# Substitutions in a minibinder against an LprI family protein

The target is a lysozyme inhibitor LprI family protein from Pseudomonas viridiflava, and the sequence may represent just one domain of it.

Target sequence: MRKGRKNTADARLNDSYKKLIARAQRQYRSDARLGDEFKAKLKESQRAWLKLRDTNCPLEAFEIEVGQAAYLTTINNCVAGMSLERAAYLDKVLPDI

Starting binder sequence: EMTEDEEILESLKDDPEMARSFVRNRIYEKMPPKEAIALAERMEKMSDEEFFKEARKVLRAIQ

Every structure and outcome described here came from prediction, and none was measured in an experiment.

## The binder's second helix

The first variant combined F22L and Y28E in helix 2. Binder F22 had only grazed target D10, whereas Y28 had packed against target L72 and I75 and made a backbone hydrogen bond with target N76. The calculation strongly disfavored the pair, and the starting design remained the baseline. L22 was still marginal. E28 formed a salt bridge with target K6 and kept L72, but lost I75 and N76. A charged side chain probably suited this nonpolar patch poorly, although F22L may have contributed.

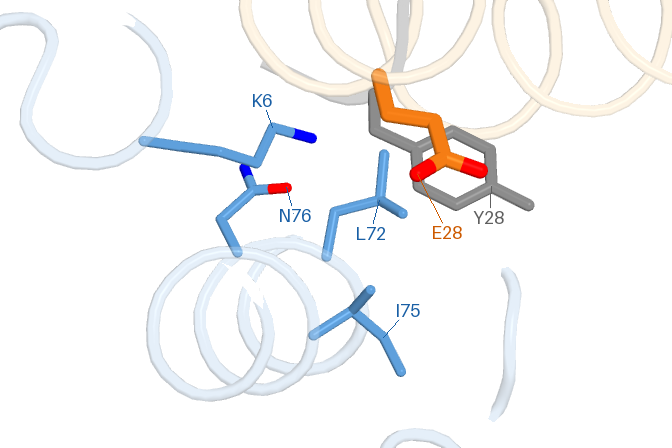
Y28E is shown with target K6, L72, I75 and N76, with the old side chain in gray, the new one in orange and target residues in blue. In every panel, a dashed line is a polar contact in that particular model; only those that persist from model to model count as bonds in the text.

Next came E17N and R26Y. Binder E17 had lain against target R47 in a salt bridge, and binder R26 had paired with target D10. This variant was disfavored and set aside. N17 still rested on R47 but had no charge to offer it, while Y26 found no steady partner. Losing either ion pair could explain the result.

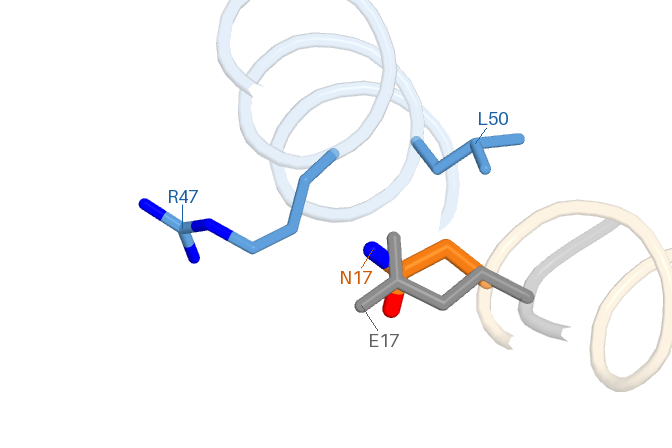
E17N is shown beside target R47 and L50.

E4R and E17R replaced two glutamates, one in helix 1 that brushed target R2, R5 and K6, and the other the partner of target R47. The calculation disfavored them, so the baseline stood. The binder shifted, R4 only skimmed target A11, and R17 put its positive charge near that of R47. Repulsion where there had been attraction was a plausible cause.

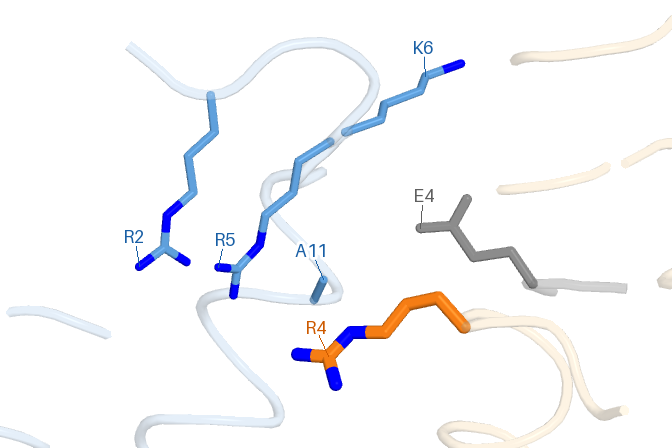
E4R is shown with target R2, R5, K6 and A11.

S21M was then tried with R26N. Binder S21 had hydrogen-bonded to target R53, and R26 had bridged to target D10. The variant was strongly disfavored and dropped. No reliable binding arrangement emerged, so there were no new contacts to read. Methionine may have been too large for a site occupied by a small polar residue, but its effect could not be separated from that of R26N.

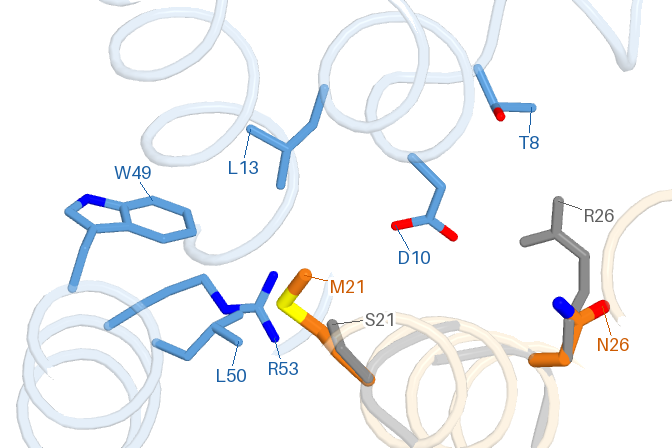
S21M and R26N are shown near target T8, D10, L13, W49, L50 and R53, with the variant laid onto the earlier design's pose.

## Around the target's L72 patch and R47

E17D shortened the acid facing target R47, while Y28L removed the ring that lay across target L72 and I75. The calculation favored this variant, which became the baseline. D17 kept both its packing and its salt bridge with R47. L28 retained L72 and the backbone hydrogen bond with target N76, but gave up I75. Elsewhere, binder S21, R24 and P33 settled against target L50, D54 and G67, respectively. The shorter acid may have allowed a closer fit, though neither substitution was tested alone.

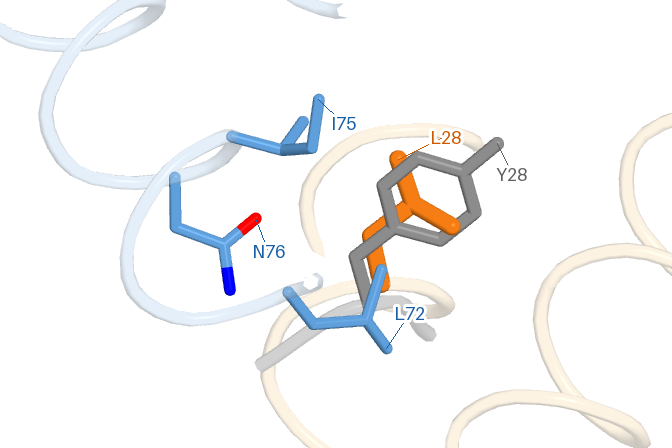
Y28L is shown against target L72, I75 and N76.

The following variant paired I8E with L28Y. Binder I8, in helix 1, had made only glancing contact with target N14, and L28 had rested on target L72. This too was favored by the calculation, and the baseline now carried E8, D17 and Y28. E8 hydrogen-bonded to N14 and formed a salt bridge with target K18, while the restored tyrosine reached I75 again. Either gain could have helped, despite the loss of the new packing on L50 and D54.

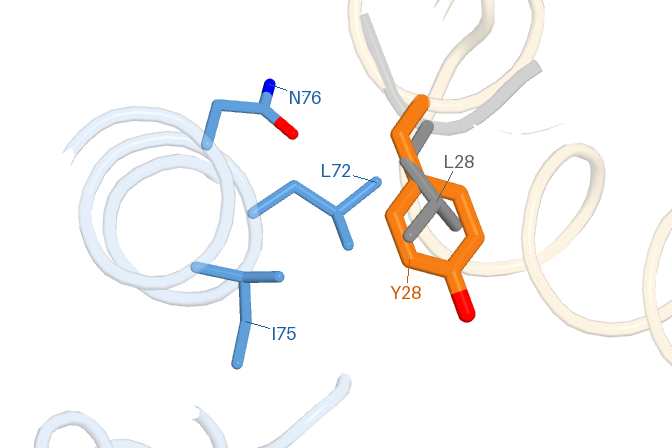
L28Y is shown with target L72, I75 and N76.

E4Y and Y28W introduced larger side chains at both positions. Binder E4 had been at the fringe of target G4, R5 and K6, and Y28 had engaged target L72, I75 and N76. The combination was disfavored and was not kept. Y4 packed against R5 and K6. W28 still covered L72 and I75, but the backbone hydrogen bond with N76 disappeared. The larger indole may have displaced the helix a little, or removing an acid near the target's basic N-terminus may have been costly.

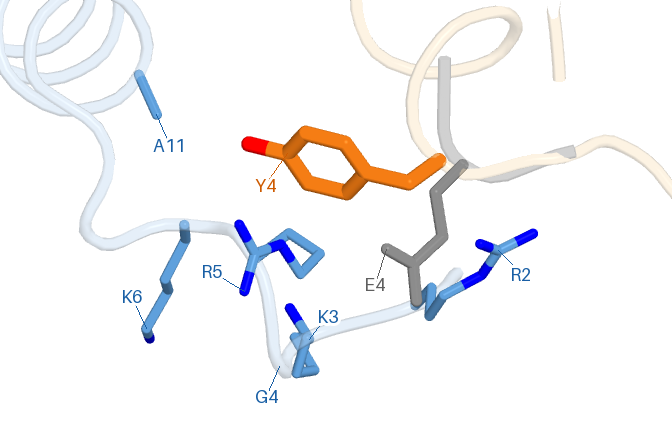
E4Y is shown among target R2, K3, G4, R5, K6 and A11.

## Helix 1 and the charged residues of helix 2

L12M came together with R24V. Binder L12 had packed on target N14, while R24 had formed a salt bridge with target D54 despite lying near the like-charged target R53. The calculation disfavored the variant, leaving the baseline unchanged. M12 preserved the N14 contact, but V24 had no stable contact with the target, and binder I37 lost target L72. The bridge to D54 was probably worth more than relief from the nearby positive charge.

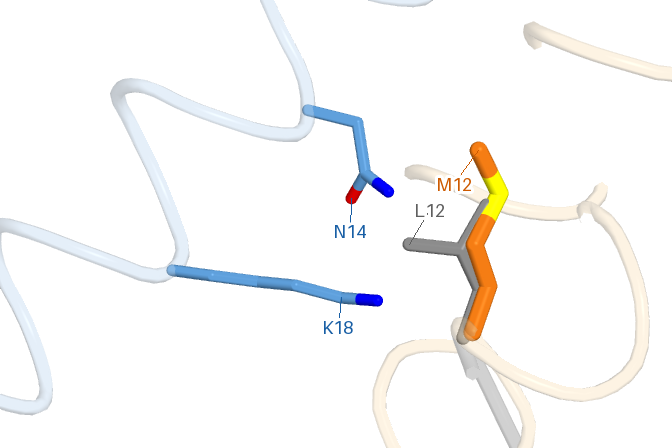
L12M is shown next to target N14 and K18.

D17F and R24Y put aromatic rings in place of the binder's partners for target R47 and D54. Strongly disfavored by the calculation, they were discarded. The binder could no longer be placed with confidence. Removing both salt bridges while adding bulk against a charged surface was a likely explanation.

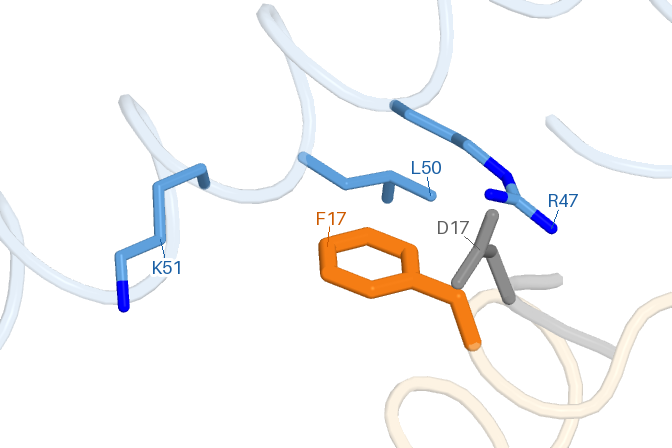
D17F is shown with target R47, L50 and K51.

Then E8F was combined with E44K. Binder E8 had made polar contacts with target N14 and K18, whereas E44, in helix 3, had no lasting contact with the target. The calculation favored the pair, and both substitutions entered the baseline. F8 packed on target D10, A11 and N14, and binder F22 now packed on D10 as well, although R26 lost its salt bridge there. Covering this stretch of target helix with a ring may have been worth more than the polar contacts given up. K44 stayed clear of the target, so contacts could not explain any part it played.

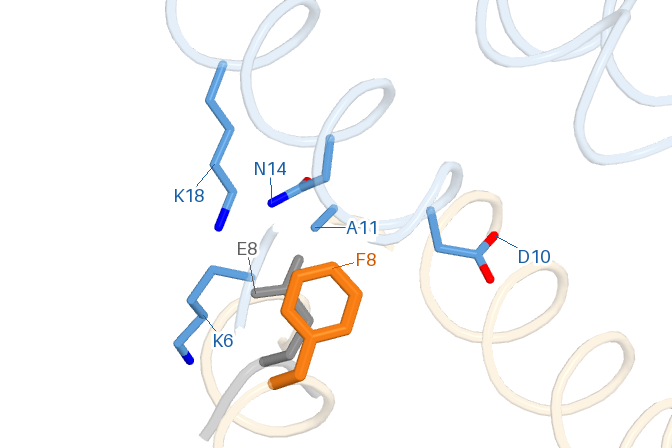
E8F is shown with target K6, D10, A11, N14 and K18.

S11Y and L12M altered neighboring residues in helix 1. Binder S11 had shared a backbone hydrogen bond with target K18, and L12 had lain on target N14. This variant was strongly disfavored and went no further. Y11 packed on K18 without the hydrogen bond, and M12 still met N14. Binder M18, however, left target L13 and N14 and picked up target L50. The bulky tyrosine may have pushed the binder out of its seat, though L12M, present in both disfavored variants at position 12, could share the blame.

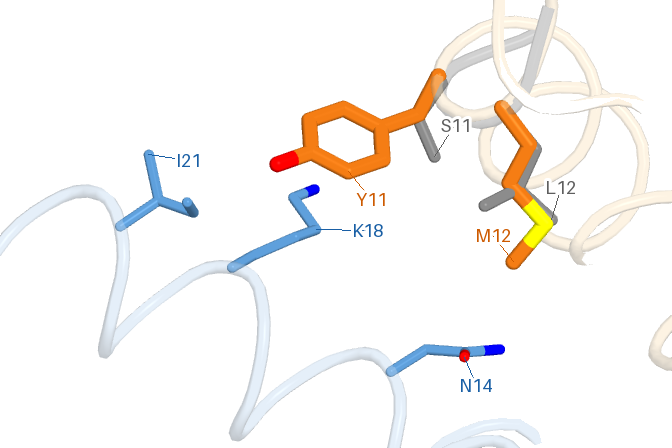
S11Y and L12M are shown with target N14, K18 and I21, with the old binder laid onto the new pose.

## The binder's loop and the ends of its helices

D17G was paired with P33T. Binder D17 had supplied the salt bridge to target R47, and P33, near the start of helix 3, had nestled against target G67 and L72. The calculation strongly disfavored them, and the baseline was retained. No trustworthy complex was predicted. Glycine removed the charge and tends to loosen helices, while threonine lacks proline's rigid ring, so both could have done harm.

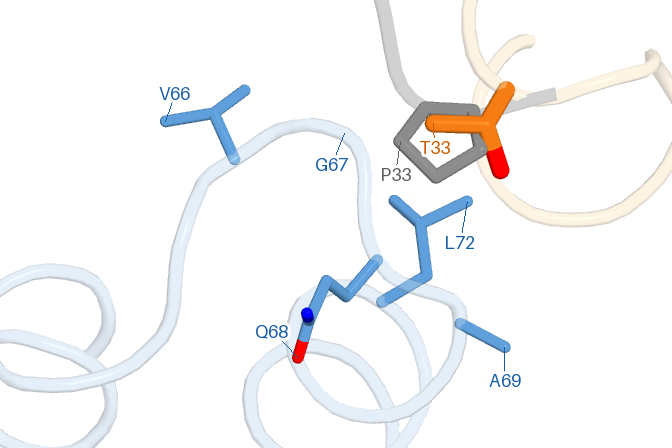
P33T is shown beside target V66, G67, Q68, A69 and L72.

Another variant joined D15I to S21M. Binder D15, in the loop after helix 1, had lightly touched target Y17 and K18, and S21 had hydrogen-bonded to target R53. It was strongly disfavored and not carried forward. As with the earlier S21M variant, the binder's placement was uncertain. That repetition suggested little room at position 21, although methionine was never tried there alone.

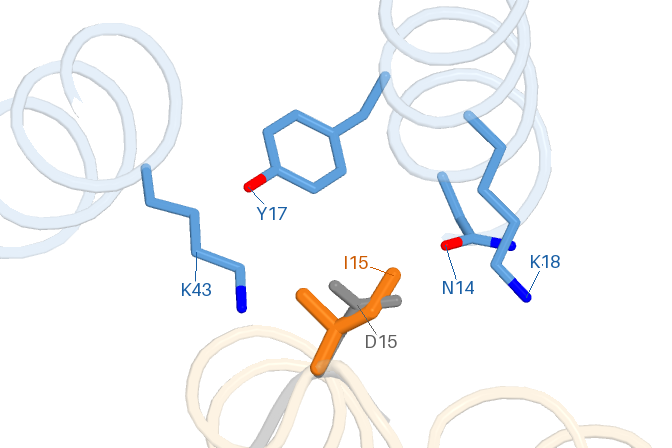
D15I is shown near target N14, Y17, K18 and K43, with the variant laid onto the earlier design's pose.

D14W and P33F replaced a binder loop aspartate with no regular target partner and the proline resting on target G67 and L72. Again the calculation strongly disfavored the variant, and the baseline held. There was no dependable pose to inspect. Since both threonine and phenylalanine at position 33 accompanied this result, proline's compact, rigid shape may have mattered, though tryptophan could also have disturbed the loop.

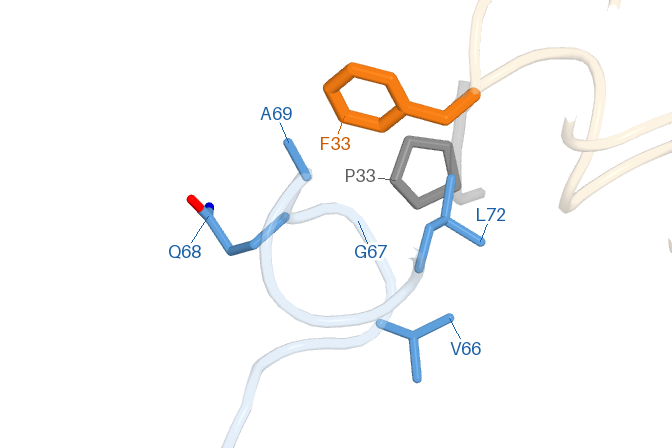
P33F is shown with target V66, G67, Q68, A69 and L72.

E4D and D17E changed side-chain length while preserving charge. Binder E4 had just reached target R5, and D17 had been paired with target R47. The substitutions were strongly disfavored and left out. D4 lost touch with the target, and E17 packed on R47 without a salt bridge. Binder L12 and M18 also came away from target N14. Glutamate had bridged to R47 in the starting design, so the preferred length probably depended on how the rest of the binder sat, and E4D may also have counted.

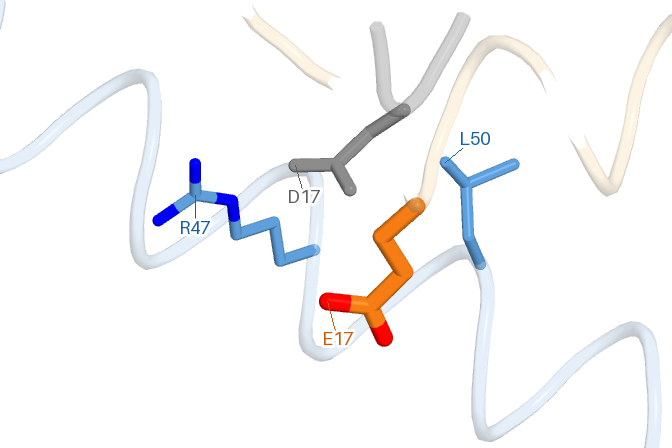
D17E is shown beside target R47 and L50.

D15M was tested with Y28Q. Binder D15 had been on the margin of target Y17 and K18, while Y28 had covered target L72 and I75 and made its backbone hydrogen bond with target N76. The calculation strongly disfavored this variant, so the baseline stayed. No convincing pose was found. Like glutamate before it, glutamine probably offered too little nonpolar surface at position 28, although losing the loop aspartate may have added to the cost.

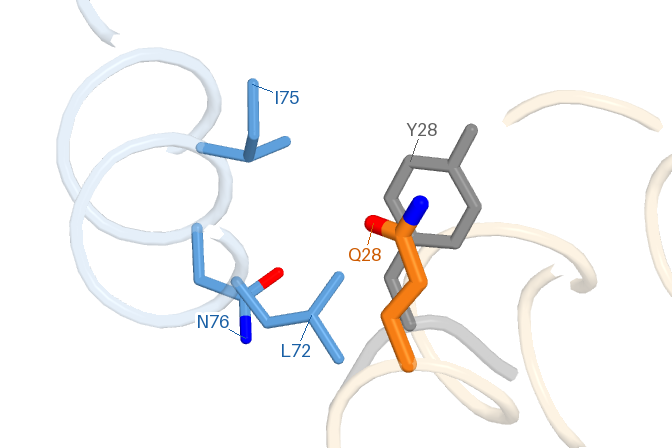
Y28Q is shown with target L72, I75 and N76.

## The interface as a whole

The best design was the baseline established by E8F and E44K, differing from the start by I8F, E17D and E44K. The calculation strongly favored it over the starting design and predicted its interface with confidence.

Final binder sequence: EMTEDEEFLESLKDDPDMARSFVRNRIYEKMPPKEAIALAERMKKMSDEEFFKEARKVLRAIQ

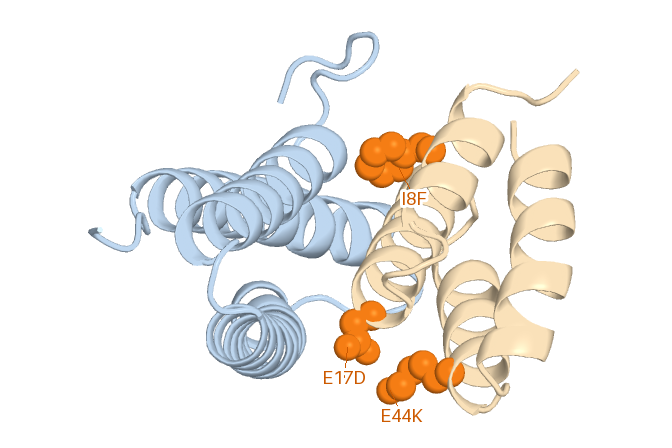
The whole final complex is shown with the target in pale blue, the binder in pale orange and the side chains that differ from the start as orange spheres.

Because substitutions always came in pairs, the preferences at individual positions remain inferences. Along the target helix bearing D10 to K18, the predictions favor broad packing from binder F8, L12, M18 and F22, with a small serine at position 11 and N25 hydrogen-bonded to target D10. In the charged middle of the site, they favor a short acid at binder position 17 for target R47, serine at 21 for target R53, and arginine at 24 for target D54. Around target L72, they favor nonpolar contact from binder P33, I37 and position 28, where tyrosine covered target I75 and kept the backbone hydrogen bond with target N76, and leucine was also tolerated.

The predictions argue against glutamate or glutamine at binder position 28, bulky side chains at 11 or 21, and replacement of P33. They also favor keeping the charges that meet target R47 and D54, and avoiding a positive charge opposite R47.